# Shaping a minibinder against a Spo0A C-terminal domain protein

The target was a sporulation initiation factor Spo0A C-terminal domain-containing protein from Lachnospiraceae, of which the sequence below may be a single domain.

Target sequence: MTLEEVLMEVHYLKSYKGYPCLVSCVKRVVEDETRLCEIRKRVYLPVAEEQGIKLQNLEKNLRTVRDVFQMRGGIKMLEKHLGGKHEFFIYPRELIEALADCITNE

The binder was a helical miniprotein of 68 residues.

Starting binder sequence: QSAYDIVKEKAERAVSEGKLSDDEIGILVSELIDEQFAKLNFEERMQLNDDLDIIVDEVKEYQKSLYQ

Here is the predicted structure of the unmutated complex.
Amino acid sequence: MTLEEVLMEVHYLKSYKGYPCLVSCVKRVVEDETRLCEIRKRVYLPVAEEQGIKLQNLEKNLRTVRDVFQMRGGIKMLEKHLGGKHEFFIYPRELIEALADCITNE
Amino acid sequence: QSAYDIVKEKAERAVSEGKLSDDEIGILVSELIDEQFAKLNFEERMQLNDDLDIIVDEVKEYQKSLYQ
Repeated sequence: MTLEEVLMEVHYLKSYKGYPCLVSCVKRVVEDETRLCEIRKRVYLPVAEEQGIKLQNLEKNLRTVRDVFQMRGGIKMLEKHLGGKHEFFIYPRELIEALADCITNE
Repeated sequence: QSAYDIVKEKAERAVSEGKLSDDEIGILVSELIDEQFAKLNFEERMQLNDDLDIIVDEVKEYQKSLYQ
């Protein structure tokens, strides 16, 4: 599955503020998984600069994306990329990691 | 004590210990919000995230009152 296909399955529209934020974050993690270890510095900050927004607003947008995924059954769709059963994401990082794994192992 | 109050009080304590720029306040509050999520249910997480800008503004106002 492509990232675009996953987002379509949860009806996450390209017009949503979090769409470009999520796409850019996932791309950077796909390029280098070690970025997850310092995600604010190595992923969120560069993406915030790229998008022309403040770091706290990028983080707010990503939390909203997480919430939409959770509400629309996205966790069940990504379950096999989470290393077991998950009922919800606490952090956007968990969603980003699962999406990056989903794309890489296609 | 609500997660809102915890975040606000921690941020207020931080600015009491040294003046922060507007950007530093925003980054701090967002970090403090994340620290609360493990304790919160879904609705509480959504509400706290929605409160980010309000808490940031309140902390900025608190700092102004401390340093004139």

The site on the target was largely helical and rich in basic side chains, including R40, K60, R63, R66 and R93, with the acidic E59 and D67 among them. Loops supplied K54 and a hydrophobic stretch of F88, F89, I90 and Y91. The binder met this surface with helix 2 (contacts from positions 23 to 37) and helix 3 (positions 42 to 53).

All structures and effects described here were computational predictions, and real binding may differ. Each trial mutated the best design so far, called the reference, and was compared with it.

## Trial 1

The binder was mutated from F to L at position 42 and from N to Q at position 49. F42 had rested against target D67, Q70 and M71, while N49 had hydrogen bonded to target R63 and the backbone of K60.

The variant was predicted to bind far worse, and no reliable complex emerged. Leucine offers less surface than an aromatic ring, and glutamine carries its amide one carbon farther out, so either could have spoiled the fit.

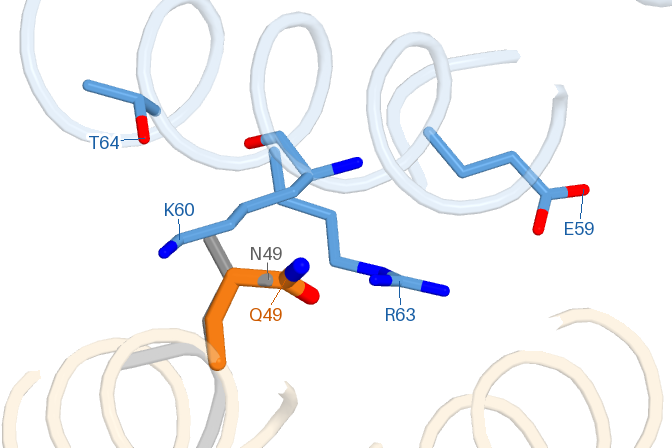
Binder N to Q at position 49, laid onto the reference pose near target K60, R63 and T64, with the old side chain gray, the new one orange and target residues blue. Dashes in these pictures mark polar contacts in a single prediction; the text follows the consensus of the predictions, so the two can differ.

## Trial 2

Helix 2 received E to V at position 31 and F to E at position 37. E31 had formed a salt bridge with target R40, and F37 had lain against target R63 and Y91.

This design was predicted to bind better and became the reference. E37 formed salt bridges with target R63 and R66, whereas V31 only grazed R40. Binder D34 took over the pairing with R40 and I33 settled against R63, although I27 lost its backbone hydrogen bond to R40 and L52 left K60. Placing an acid between arginines was a plausible source of the gain, but neither mutation was tested alone.

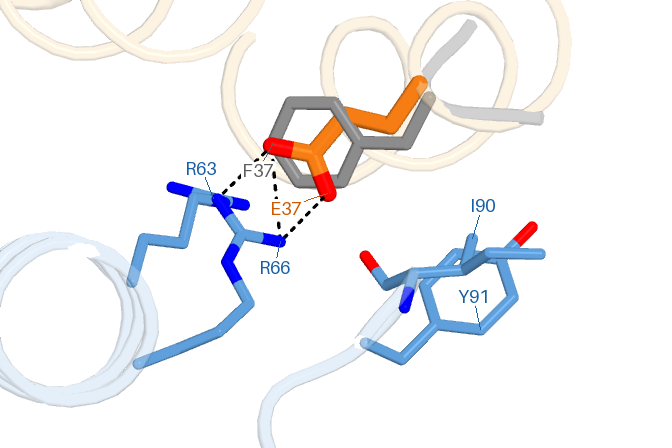
Binder F to E at position 37, with target R63, R66 and Y91.

## Trial 3

Four mutations came together: G to S at position 26, E to Y at 37, M to N at 46 and D to Y at 50. Binder G26 and D50 had been in marginal contact with target Q56 and K60, respectively. E37 had paired with R63 and R66, and M46 had leaned on D67.

Predicted binding was much worse, with no dependable placement of the binder. Tyrosine could not replace the charge of E37, but the other three mutations may have mattered as much.

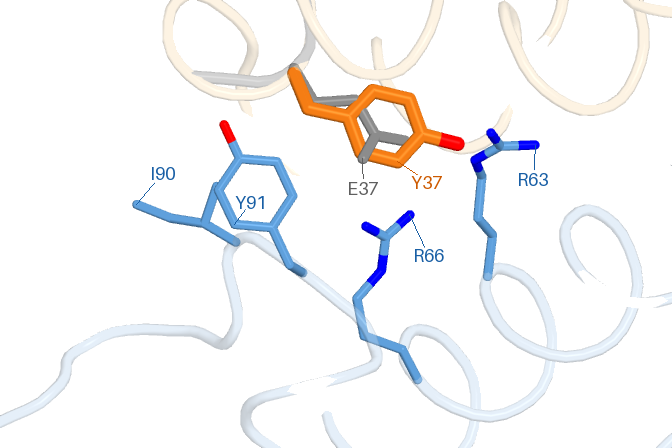
Binder E to Y at position 37, overlaid on the reference pose beside target R63, R66 and Y91.

## Trial 4

The mutations were V to W at position 31, I to Y at 33, D to E at 34 and R to Q at 45. Binder V31 had brushed target R40, I33 had rested on R63, and D34 had bridged R40 and R63. Binder R45, close to the similarly charged R66, had touched F88 and hydrogen bonded to the backbone of F89.

The combination was expected to bind far worse, and its pose was uncertain. The large rings may have crowded the target's arginines, though no single cause could be identified.

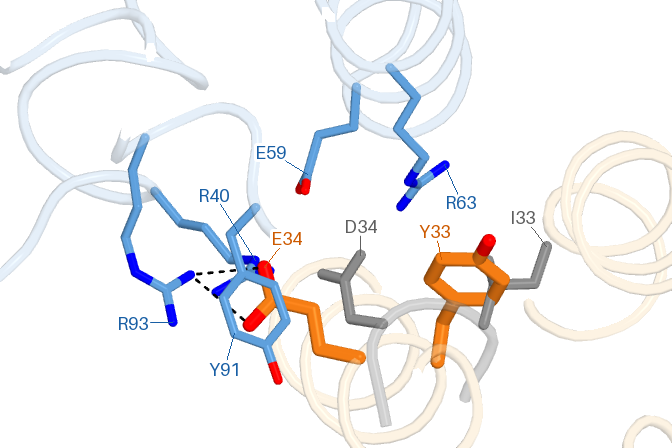
Binder D to E at position 34 and I to Y at 33, with target R40, E59, R63 and R93.

## Trial 5

Here S to A at position 30 accompanied R to Q at position 45. Binder S30 had touched target Q56 and hydrogen bonded to E59 and R63, while R45 had engaged F88 and F89.

The pair was predicted to bind much worse and gave no trustworthy complex. Alanine lacks serine's hydrogen-bonding hydroxyl, and glutamine has less reach than arginine, so both ends of the interface may have loosened.

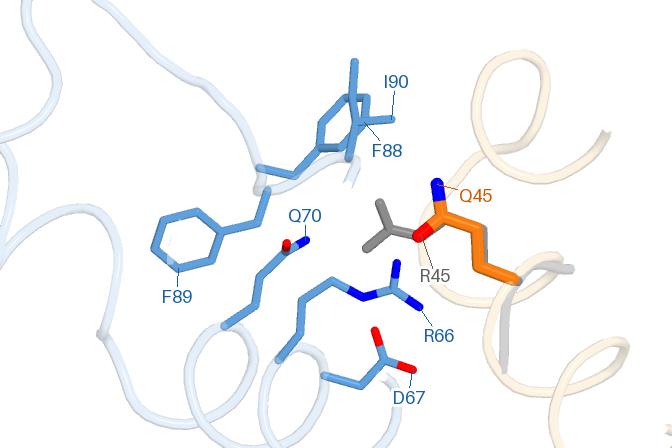
Binder R to Q at position 45, superimposed on the reference pose near target R66, F88 and F89.

## Trial 6

R to Q at position 45 was made alone, replacing the side chain that had touched target F88 and bonded to the F89 backbone.

The variant was predicted to bind worse and was set aside. Q45 lay against R66 and F88, but the bond to F89 disappeared, as did the hydrogen bond from binder N49 to target R63. Relief from charge repulsion apparently did not repay these losses. The steeper fall in trial 5 suggested that removing the S30 hydroxyl had added its own cost.

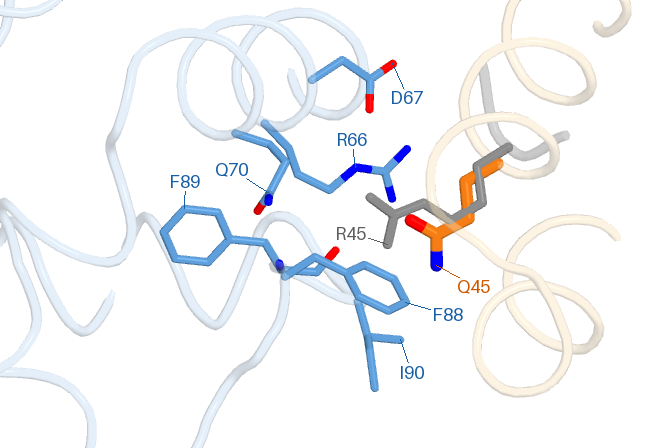
Binder R to Q at position 45, with target R66, F88 and F89.

## Trial 7

The binder took E to F at position 37 and N to D at position 49. E37 had paired with target R63 and R66, and N49 had hydrogen bonded to R63, T64 and the K60 backbone.

Far worse binding was predicted, without a credible pose. F37 had been tolerated in the starting design, which cast suspicion on D49: aspartate cannot donate a hydrogen bond as asparagine does. However, phenylalanine also removed the salt bridges, this time without E31 present.

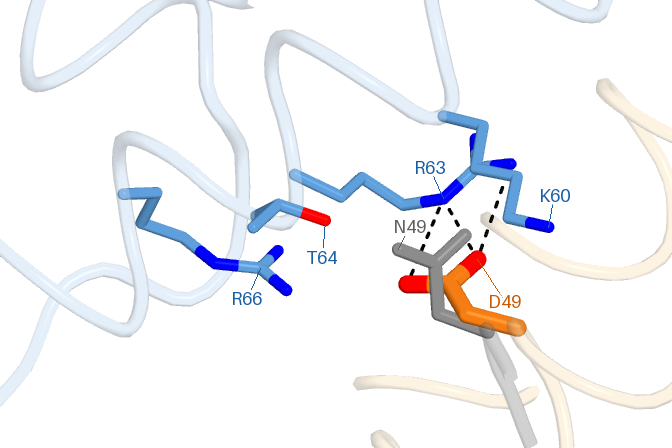
Binder N to D at position 49, with target K60, R63 and T64.

## Trial 8

E to K at position 37 was combined with R to A at position 45. The glutamate had engaged target R63 and R66, and the arginine had reached F88 and F89.

This variant was expected to bind much worse and could not be placed with confidence. Lysine probably brought repulsion to the arginine cluster, while alanine was likely too short to reach the loop.

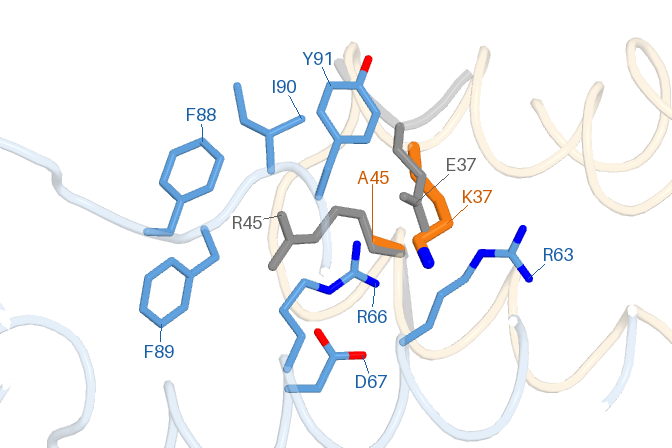
Binder R to A at position 45 and E to K at 37, laid onto the reference pose near target R63, R66, F88 and F89.

## Trial 9

This trial introduced S to R at position 30, D to G at 34, R to K at 45 and D to E at 53. Binder S30 had bonded to target E59 and R63, D34 to R40 and R63, R45 to the F89 backbone, and D53 to K60.

The prediction was for far worse binding, with no settled arrangement. Adding a positive charge and removing a negative one beside R63 may have been unfavorable, and glycine could also have weakened helix 2.

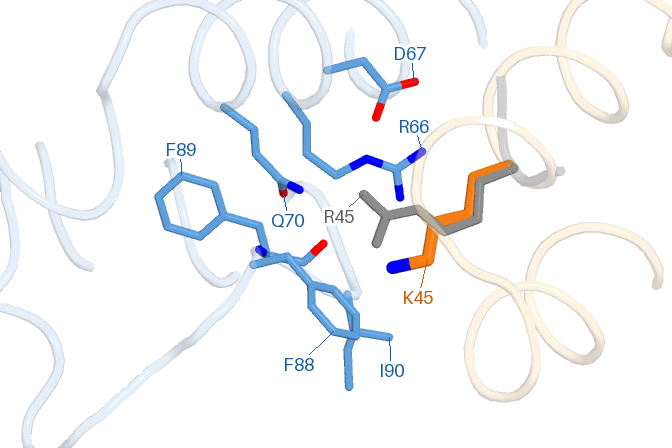
Binder R to K at position 45, overlaid on the reference pose beside target R66, F88 and F89.

## Trial 10

Helix 2 was altered by S to D at position 30 and I to G at position 33. S30 had hydrogen bonded to target E59 and R63, and I33 had lain along R63.

Modelled binding became much worse, and the pose was unreliable. Although the site was basic overall, an aspartate here would have faced the acidic E59. Glycine, meanwhile, offered no side chain to support R63.

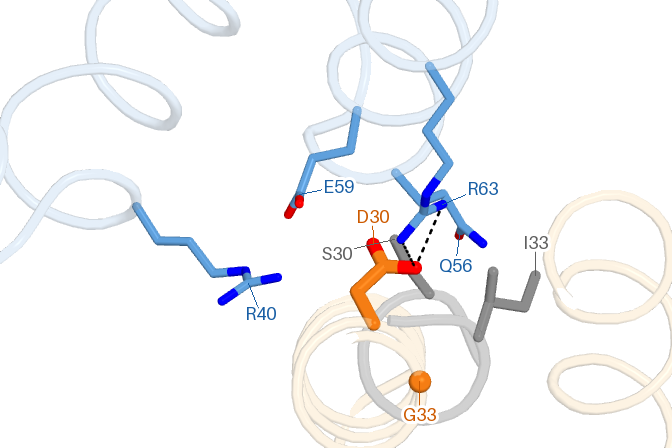
Binder S to D at position 30 and I to G at 33, with target Q56, E59 and R63.

## Trial 11

The only mutation was V to D at position 31, where the valine had made a glancing contact with target R40.

The design was predicted to bind better and replaced the reference. D31 formed a salt bridge with R40, which binder D34 released. Along helix 3, R45 moved against target R66, L52 regained K60, and D53 hydrogen bonded to N57. An acid probably complemented R40 better than a small hydrophobic group, though the distant adjustments may also have helped.

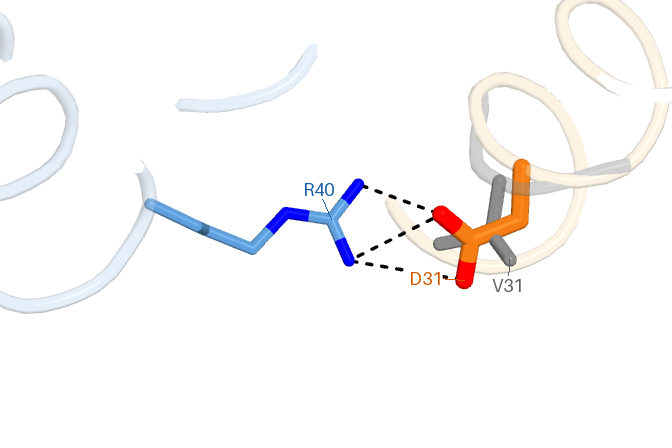
Binder V to D at position 31, with target R40.

## Trial 12

L to A at position 52 shortened a binder side chain that had nestled against target Q56 and K60.

The result was predicted to bind far worse. A52 kept no consistent contact with the target, binder S30 lost its packing with Q56, and R45 parted from R66 and D67. Bulk at position 52 therefore seemed to steady the wider interface, probably by covering the nonpolar stems of Q56 and K60.

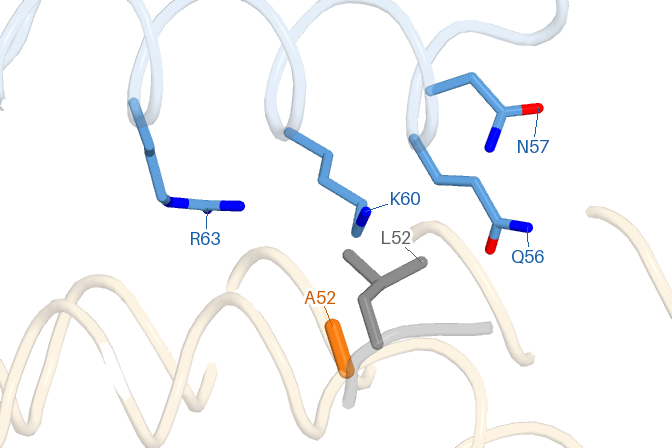
Binder L to A at position 52, with target Q56 and K60.

## Trial 13

R to Q at position 45 was tried on the reference carrying D31. Here R45 had lain against target R66, formed a salt bridge with D67, and hydrogen bonded to Q70 and the F89 backbone.

Much worse binding was predicted, and no convincing complex was found. The penalty exceeded that in trial 6, perhaps because arginine had more polar partners in this setting.

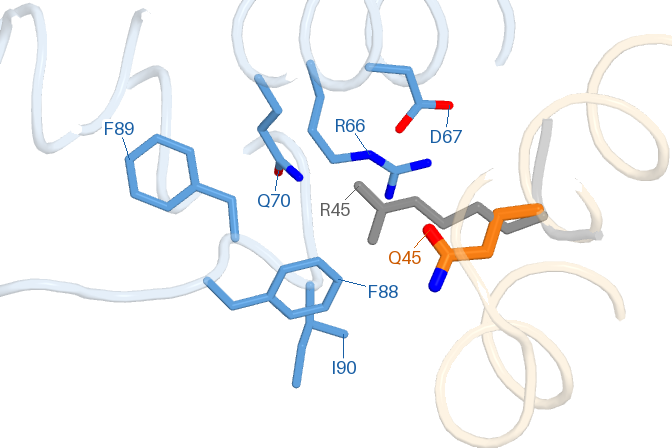
Binder R to Q at position 45, superimposed on the reference pose near target R66, D67, Q70 and F89.

## Trial 14

The mutations were D to N at position 23 and N to F at position 49. Binder D23 had formed a salt bridge with target K54, and N49 had bonded to K60, R63 and T64.

The variant was expected to bind far worse, its position left unresolved. Asparagine removed the charge facing K54, and phenylalanine put a large nonpolar ring among hydrogen-bonding groups. Either might have been responsible.

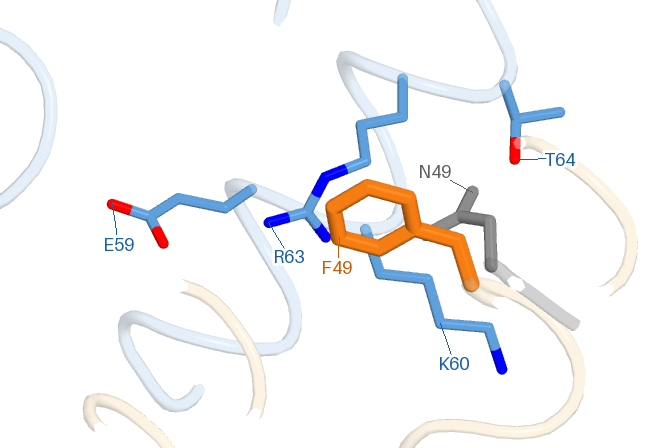
Binder N to F at position 49, laid onto the reference pose near target K60, R63 and T64.

## Trial 15

The binder received S to R at position 30, I to V at 33, R to A at 45 and D to E at 53. S30 and I33 had both contacted target R63, R45 had engaged D67, Q70 and F89, and D53 had bonded to N57 and K60.

Predicted binding was again much worse, with no reliable pose. Arginine beside R63 and alanine at position 45 were the likelier causes, but the two conservative mutations could not be cleared.

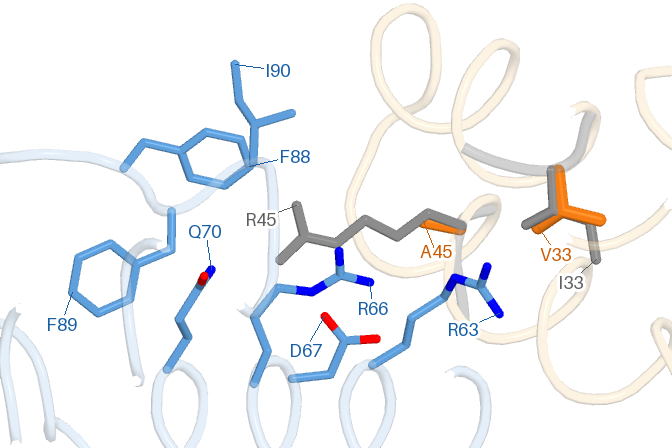
Binder R to A at position 45 and I to V at 33, overlaid on the reference pose with target R63, D67, Q70 and F89.

## Trial 16

S to D at position 30 was paired with F to D at position 42. Binder S30 had bonded to target E59 and R63, and F42 had covered D67, Q70 and M71.

These mutations were predicted to make binding far worse, and the complex was poorly defined. Each placed an acid near a target acid, E59 or D67, suggesting that local charge mattered more than the site's overall charge. The aromatic surface of F42 was also lost.

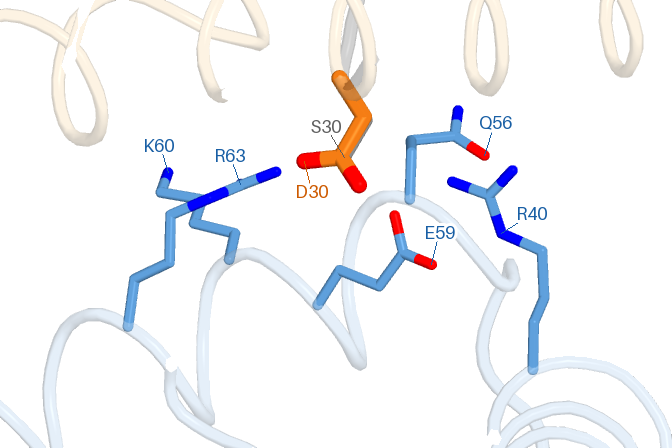
Binder S to D at position 30, superimposed on the reference pose near target Q56, E59 and R63.

## Trial 17

Four mutations were made: D to E at position 34, R to Q at 45, L to F at 52 and S to K at 65. Binder D34 had paired with target R63 while lying near the like-charged E59. R45 had engaged R66, D67, Q70 and F89, L52 had rested on Q56 and K60, and S65 had made no lasting contact.

This design was predicted to bind better, and all four mutations entered the reference. E34 reached target Y91 and formed a salt bridge with R93. Q45 lay against F88 and I90 and hydrogen bonded to the I90 backbone. F52 retained Q56 and K60, while K65 stayed clear of the target. Elsewhere, binder D23 gained a hydrogen bond to Q56 and E37 met Y91, while I27 left L55 and S30 gave up some contact with Q56 and R63.

Glutamine at position 45 had been unfavorable alone, so its accompanying mutations probably either offset its cost or allowed a different fit against the loop. Their individual contributions remained unknown.

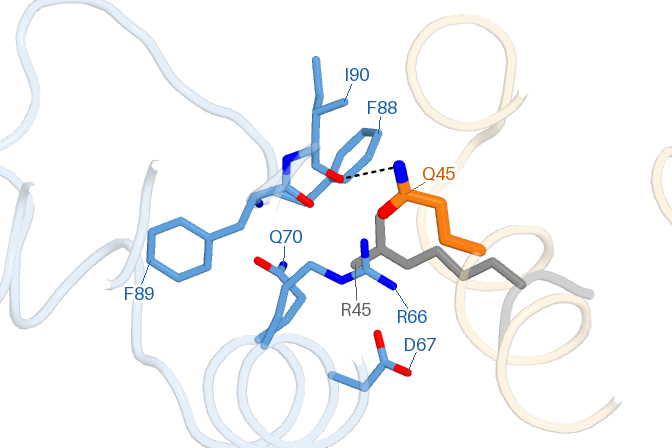
Binder R to Q at position 45, with target R66, F88 and I90.

## Trial 18

G to S at position 26 added a small side chain where the binder had only skimmed target Q56.

The variant was predicted to bind far worse and yielded no dependable pose. The faint original contact did not explain so large an effect, although there may have been no room for a side chain. This mutation could also have contributed to the outcome of trial 3.

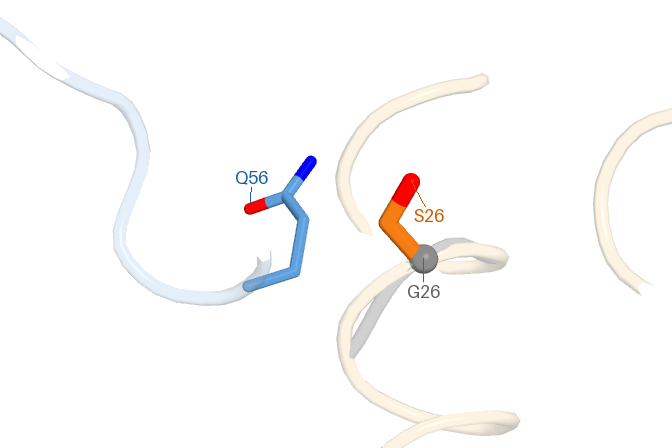
Binder G to S at position 26, laid onto the reference pose beside target Q56.

## What the predictions favored

The best design came from trial 17. It had a confidently modelled interface and was predicted to bind far better than the start, from which it differed by D31, E34, E37, Q45, F52 and K65.

Final binder sequence: QSAYDIVKEKAERAVSEGKLSDDEIGILVSDLIEEQEAKLNFEEQMQLNDDFDIIVDEVKEYQKKLYQ

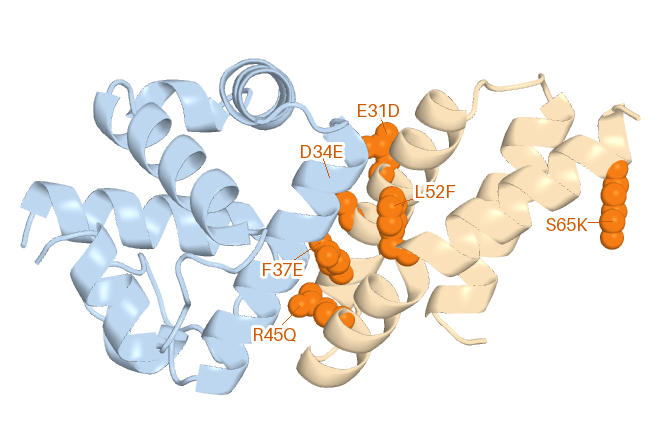
The final complex, with the target pale blue, the binder pale orange and side chains that differ from the start as orange spheres.

On helix 2, the predictions favored acids matched to individual basic residues of the target: D23 with K54, D31 with R40, E34 with R93 and E37 with R66. Of these, only D31 was tested in isolation. Between them, the preferred design kept a glycine at position 26, a small hydroxyl at 30 for target E59 and R63, and isoleucines at 27 and 33 against Q56 and R63.

On helix 3, they favored hydrophobic bulk at binder F42 and M46 near target M71, and leucine or phenylalanine at position 52 over Q56 and K60. The short, neutral amide of N49 suited target R63 and T64. Position 45 appeared to need a polar side chain able to bond to the loop backbone, with glutamine favored only alongside the other mutations of trial 17.

The clearest changes to avoid were serine at binder position 26 and alanine at 52. Combined mutations also argued, less directly, against replacing S30, F42 or N49, adding positive charge near target R63 and R66, or placing acids at positions 30 and 42, beside target E59 and D67.